Designing a nanobody against a bacterial transcriptional regulator

The target is a transcriptional regulator from Pseudomonadota, or possibly one domain of it. The site combines its N-terminal loop with a neighbouring surface of helices and connecting loops.

Target sequence: MNSNIRGACLQPAGPHFQRPSGDEVREVLHLAGFTAGQASRAVGLGAQGDRTVRRWISEESAIPYACWALLCEFAGLGCIWKSD

Starting nanobody: EVQLVESGGGVVQPGRSLRLSCAASGFAIRSRVMHWVRQAPGKGLEWIGNINFFGFTNYNPSLKSLVTISRDDSTNTLYLQMNSLRAEDTAIYYCARLGYRRYGGGTVIADFAYWGKGTLVTVSS

The two are predicted to dock like this:
């Protein structure tokens, strides 16, 4: 199984953090075993949350750090908000 | 220490069903996405499917009608139910969990870092 996730988006919020690309969001959903709808529920979005997740993937909207951090944890990538 | 131990393999006749087990220790099986993969003689690894934290399952489309993945959190055990077995289902079956590795250049690779020795299923007419 290949992953194409930059370490720069797997670190605490701050000056060195780079936002994930839409492709990186899609990959983390795949690693976590989520459809867009399942991911939206997992991060606590309400009605139409699957549209919101699809907009993160298309890069029409930037994924909030907290949502990204939760998705990474569900994917098994660890708690990115903690230092090293 | 993370350990995964598959069991339930054996010789079965075509058309029969079989349930494989994967006993996990060293972690709560619910807390990770768990996978089943298999390797037929002389072939590469074939992904069967997975089950995530919420119990949602995804399957290899070619196998979807033949398999069901489930888990029992109270016994920390993963299951693979296989139905209508055929000779081509002869393989070593593994349960597996992703690990997190950072390689040079900062790119993160998710890989099957944790898996057991497998359990052999032989479908013989």
């Amino acid at each position: 199984m290949n992953s194409n996730i930059r370490g720069a988006c797997l670190q605490p919020a701050g000056p060195h953090f780079q936002r994930p690309s839409g492709d990186e969001v899609r990959e983390v959903l795949h690693l976590a075993g989520f459809t867009a709808g399942q991911a939206s529920r997992a991060v606590g979005l309400g009605a139409q949350g699957d549209r919101t997740v699809r907009r993160w993937i298309s890069e029409e909207s930037a994924i909030p750090y907290a949502c990204w951090a939760l998705l990474c944890e569900f994917a098994g990538l660890g708690c990115i908000w903690k230092s090293d | 220490e993370v350990q995964l131990v598959e069991s339930g393999g054996g010789v079965v006749q075509p058309g029969r069903s079989l349930r494989l087990s994967c006993a996990a220790s060293g972690f709560a099986i619910r807390s990770r996405v768990m996978h089943w993969v298999r390797q037929a003689p002389g072939k590469g690894l074939e992904w069967i499917g997975n089950i995530n934290f919420f119990g949602f399952t995804n399957y290899n489309p070619s196998l979807k009608s033949l398999v069901t993945i489930s888990r029992d959190d109270s016994t920390n055990t993963l299951y693979l139910q296989m139905n209508s077995l055929r000779a081509e289902d002869t393989a070593i079956y593994y349960c597996a969990r992703l690990g997190y590795r950072r390689y040079g250049g900062g790119t993160v690779i998710a890989d099957f870092a944790y898996w057991g020795k497998g359990t052999l299923v032989t479908v013989s007419s």

Numbering runs sequentially along each chain, without an antibody scheme. Initially, the binder's CDR1 and CDR2 loops sit around target A32 to F34, while CDR3 follows the target's N-terminal segment and reaches its L31 and L77. All structures and outcomes here are computed predictions, with no experiment behind them.

1. Problem: How do N52L in CDR2 and L98H in CDR3 affect the starting design? Solution: The variant scores far below it and has no reliable pose. Binder N52 originally hydrogen-bonds to the backbone of target A32 and G33, which a leucine side chain cannot do. That may explain the drop, although replacing L98, beside target M1, could contribute.

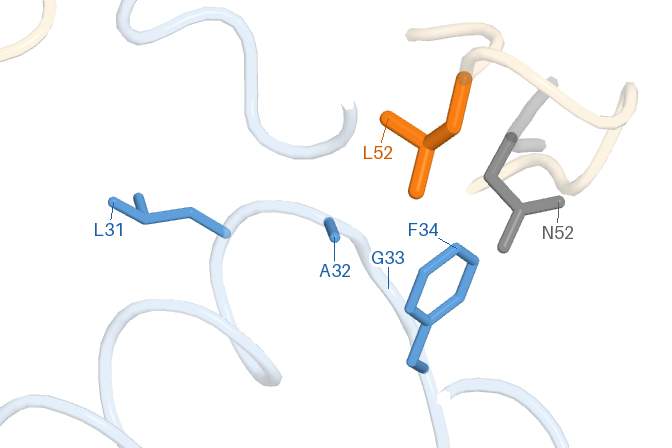
N52L is shown near target A32, G33 and F34, with the old side chain gray, the new one orange and the target blue. Here and below, any dashes link polar atoms that lie close in one sampled model; only those that persist from model to model count as bonds in the text.

2. Problem: What happens with Y103G and G106D in CDR3? Solution: This pair scores above the start and is carried forward. Binder position 103 has no stable target contact in either form, and 106 keeps its backbone hydrogen bond with target G7. The contacts leave the gain unexplained.

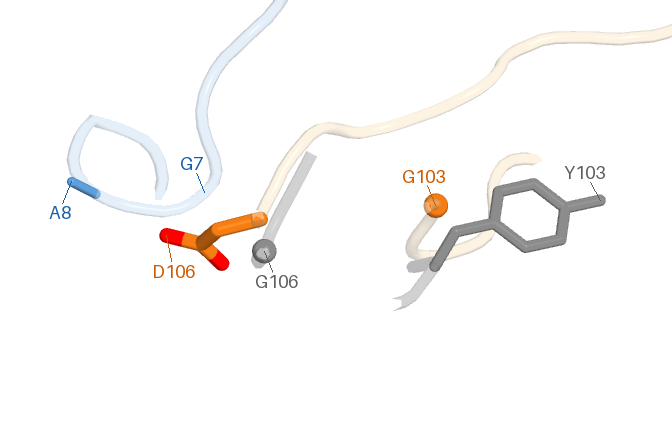
G106D and Y103G appear with target G7 and A8.

3. Problem: Where do F56T in CDR2 and D111S in CDR3 take the design? Solution: It scores above the best design so far, and both are kept. F56 lies against target F34 and Q38, whereas the smaller, polar threonine hydrogen-bonds to Q38, plausibly a better match for that amide. Position 111 stays out of steady contact. Elsewhere, binder R32 gains a salt bridge to target E73, while binder N52 and N58 lose bonds to target A32 and G33, respectively. Neither substitution can be credited alone.

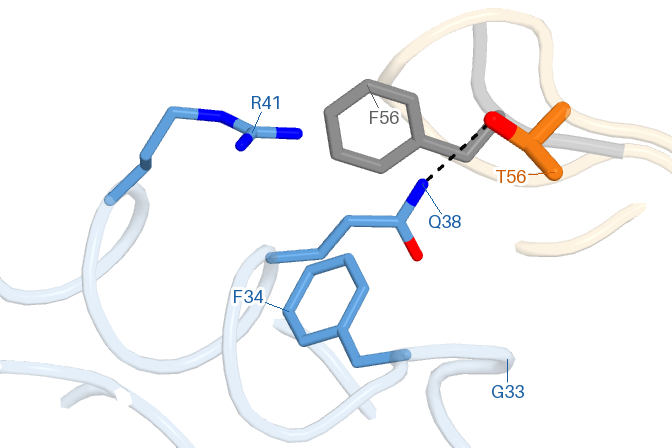
F56T is drawn beside target F34, Q38 and R41.

4. Problem: How do F54L in CDR2 and G99D in CDR3 fare? Solution: They score far below the best design so far, with no dependable pose. The F54 ring rests against target F34, Q38, R41 and A42, a surface leucine may cover less well. G99 has no steady contact, but aspartate could restrict the loop's shape.

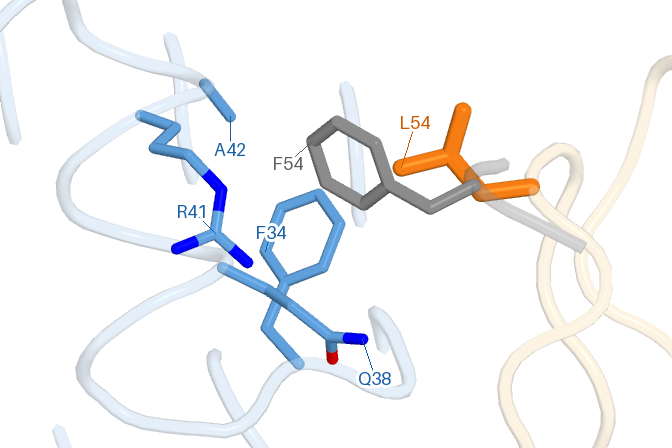
F54L is shown among target F34, Q38, R41 and A42.

5. Problem: What follows from L98M and F112I in CDR3? Solution: The result scores below the best design so far. Methionine touches target M1 as leucine does, and position 112 has no lasting contact either way. Binder N52 loses contact with target F34, but the cause of the decline is unclear.

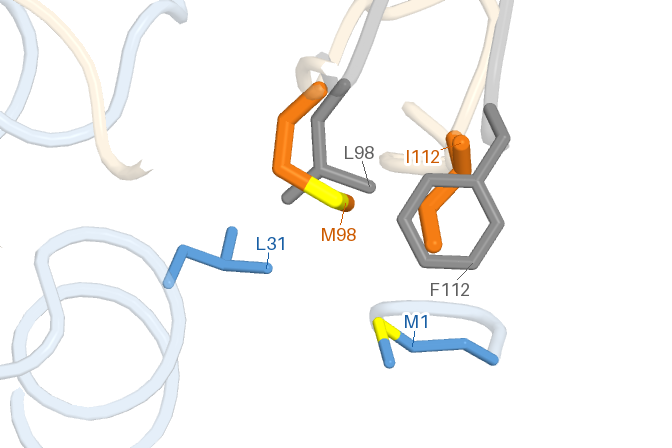
L98M and F112I appear with target M1 and L31.

6. Problem: What do Y100W and A110D do in CDR3? Solution: Together they score far below the best design so far. Y100 nestles against target L31, A75, G76 and L77 and hydrogen-bonds to the A75 backbone; tryptophan retains only G76 and L77. Aspartate loses A110's light contacts, perhaps because charge is unwelcome near the hydrophobic target L31.

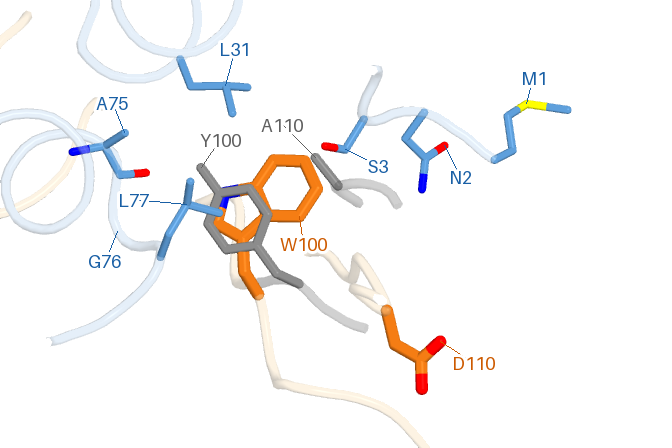
Y100W and A110D are drawn with target L31, A75, G76 and L77.

7. Problem: What comes of F53Q in CDR2 with Y100V? Solution: Scoring far below the best design so far, this variant cannot be placed confidently. Both substitutions remove aromatic rings, F53 from target F34 and F74, and Y100 from the patch around target A75. Polar glutamine and short valine probably replace that packing poorly.

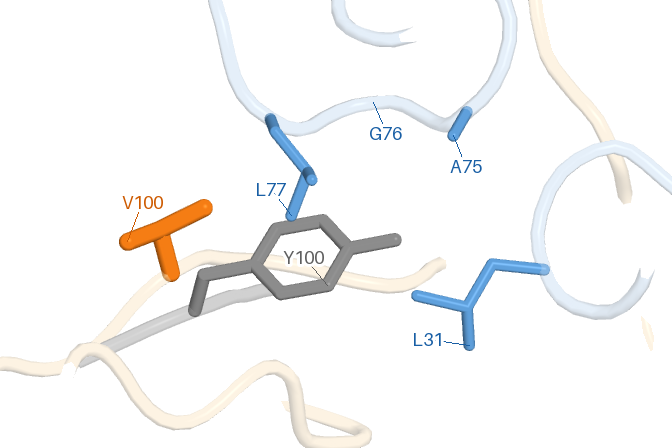
Y100V is shown beside target L31, A75, G76 and L77.

8. Problem: How does the design respond to V33F in CDR1 and R102G in CDR3? Solution: It scores below the best design so far. Phenylalanine extends valine's contact with target A32 to G33, while glycine gives up arginine's faint contact with target G7 and L10. Binder N52 and Y100 lose packing against target F34 and A75, respectively, so the added bulk may displace its neighbours.

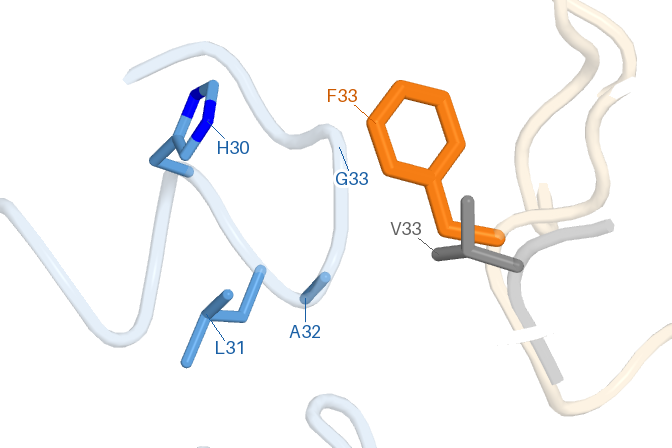
V33F appears near target L31, A32 and G33.

9. Problem: What is the effect of T107I and V108G in CDR3? Solution: The pair scores far below the best design so far. Position 107 shifts from target I5 and R6 to N4. Glycine at 108 keeps the backbone bond with target I5 but loses the S3 bond and L10 contact. Binder Y100 also loses its bond to target A75, suggesting that a more flexible loop unsettles the adjoining patch.

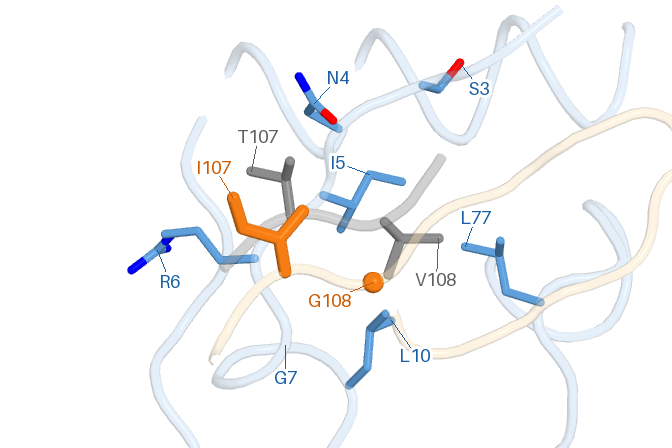
V108G and T107I are shown with target S3 to G7 and L10.

10. Problem: How do L98K and R102P in CDR3 compare? Solution: They score above the best design so far and join it. Lysine trades leucine's contact with target M1 for a light brush with N2 and L31, and proline makes no steady contact. Binder G103 and T107 gain hydrogen bonds to target N4, and A110 settles against target L31, although V108 loses its bond to target S3. Proline may favor a useful loop shape, but this round does not isolate it.

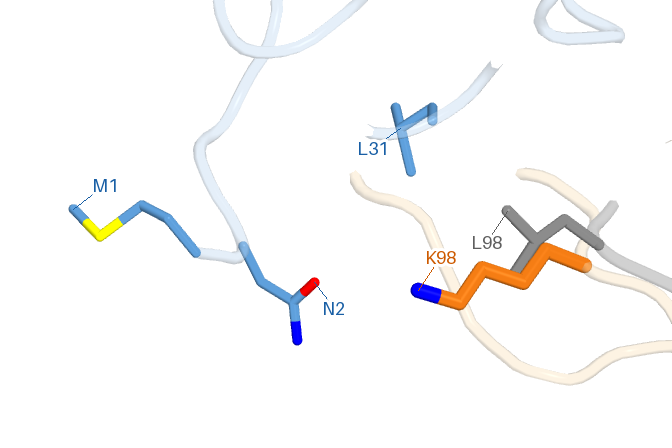
L98K is drawn with target M1, N2 and L31.

11. Problem: What about F54M with Y100R? Solution: This variant scores far below the best design so far and lacks a trustworthy pose. Flexible chains replace the rings lying against target F34 and L77, respectively. Lost flat packing surface, or new charge beside the target's leucines, could be responsible.

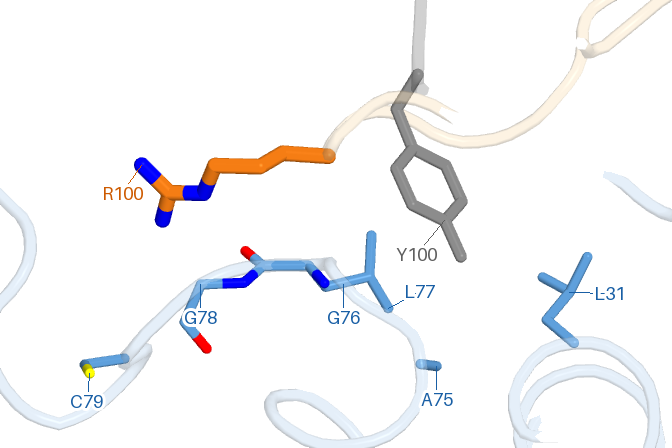
Y100R is overlaid on the earlier design's pose, near target L31, A75 and L77.

12. Problem: Where do V108W and I109Q in CDR3 land? Solution: Their score falls far below the best design so far. Tryptophan keeps the backbone bond with target I5 and reaches L10, while glutamine meets target N4 more closely than isoleucine. However, binder Y100 loses its hold on target A75 and G76, which may outweigh those additions.

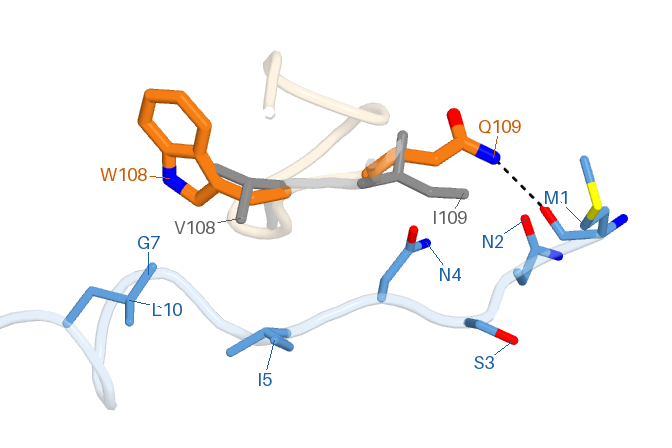
V108W and I109Q appear beside target N4, I5 and L10.

13. Problem: What results from F54R and Y100N? Solution: The design scores far below the best so far, and its placement is uncertain. Arginine puts positive charge where F54 meets target R41, inviting repulsion. Asparagine is probably too short and polar to span target L31 and L77 as tyrosine does.

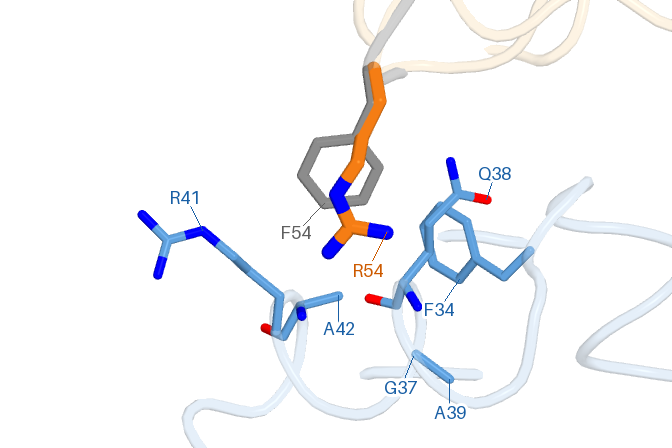
F54R is overlaid on the earlier design's pose, beside target F34, Q38, R41 and A42.

14. Problem: How does F54L fare alongside S111A? Solution: The combination scores far below the best design so far. Leucine holds target F34 and Q38 but misses R41 and A42, and binder T56 loses its hydrogen bond to target Q38. Since position 111 has no steady contact either way, the missing ring is the likelier cause.

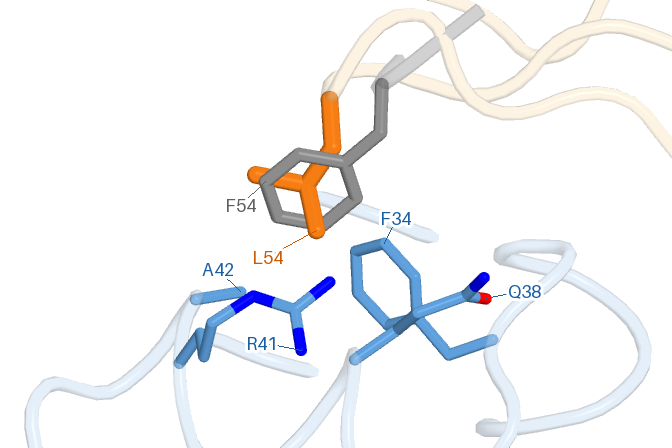
F54L is drawn against target F34, Q38, R41 and A42.

15. Problem: What do F54W and I109D bring? Solution: They score far below the best design so far, yielding no convincing pose. Tryptophan may be too large for the space between target F34 and R41. Alternatively, charge at 109, where isoleucine grazes target S3 and N4, may disturb CDR3.

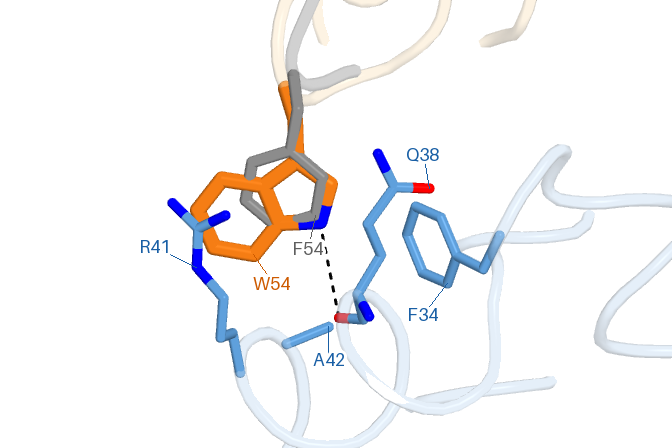
F54W appears among target F34, Q38, R41 and A42.

16. Problem: What changes with I109Y and A110M? Solution: The score drops far below the best design so far. Tyrosine only skims target N2 and S3, while methionine extends alanine's contact with target L31 to S3 and L77. Binder Y100 loses target L31 and A75, suggesting that methionine competes for its space.

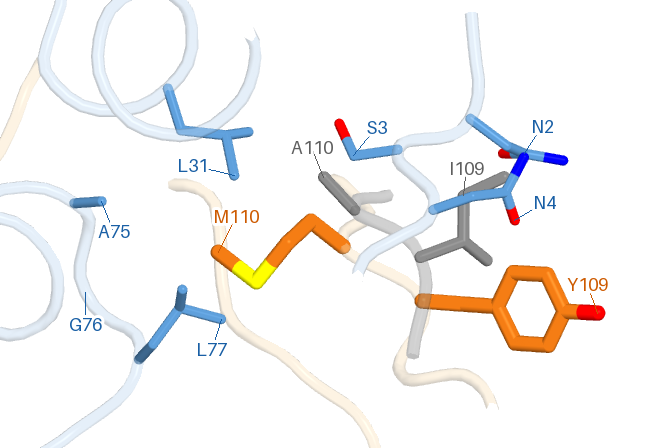
A110M and I109Y are shown with target S3, L31, A75 and L77.

17. Problem: How does R32K in CDR1 combine with Y100W? Solution: The variant scores below the best design so far. Lysine keeps the charge but loses arginine's salt bridge and hydrogen bond to target E73. Tryptophan reaches target I5 and retains L31, L77 and the A75 backbone bond, though it loses packing against A75 and G76. Those retained contacts may explain a milder drop than in round 6.

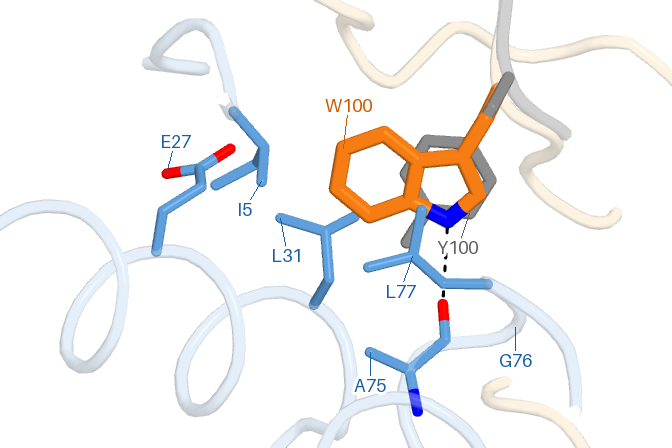
Y100W is drawn near target I5, L31, A75 and L77.

18. Problem: What happens when V108W is paired with I109H? Solution: The pair scores far below the best design so far. Tryptophan adds contact with target L10, and histidine hydrogen-bonds to target N4. Meanwhile, binder G103 and T107 lose their own bonds to that residue, apparently a poor exchange.

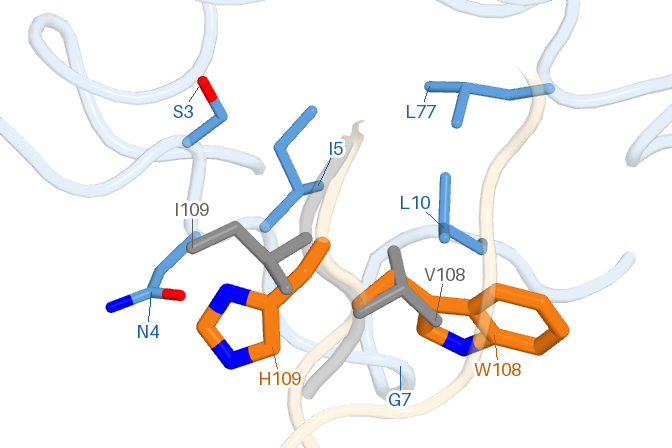
V108W and I109H appear with target N4, I5 and L10.

The overall best design comes from round 10. It carries F56T, L98K, R102P, Y103G, G106D and D111S, scores far above the start and has a confidently predicted interface.

Final nanobody: EVQLVESGGGVVQPGRSLRLSCAASGFAIRSRVMHWVRQAPGKGLEWIGNINFFGTTNYNPSLKSLVTISRDDSTNTLYLQMNSLRAEDTAIYYCARKGYRPGGGDTVIASFAYWGKGTLVTVSS

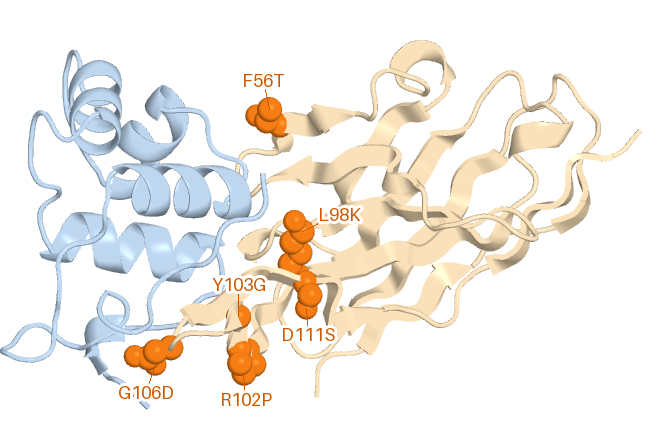
The final complex shows the target in pale blue and the binder in pale orange, with side chains changed from the start as orange spheres.

What does this target want from a binder? The predictions favor aromatic packing, with binder F53 against target F34 and F74, F54 between target F34 and R41, and Y100 across target L31 and A75 to L77. Around these rings they favor polar partners: binder R32 for target E73, N52 and T56 for target Q38, and T107 for target N4. Binder D106 and V108 hold the target's N-terminal loop through backbone hydrogen bonds, while compact V33 and A110 fit against target A32 and L31.

Because the substitutions come in pairs, individual preferences remain inferences. Still, the predictions argue against replacing F54 or Y100, even with tryptophan, and against removing the polar group at binder position 52. They also discourage bulk at binder positions 33 and 108 to 110, where new contacts repeatedly come at the expense of existing ones.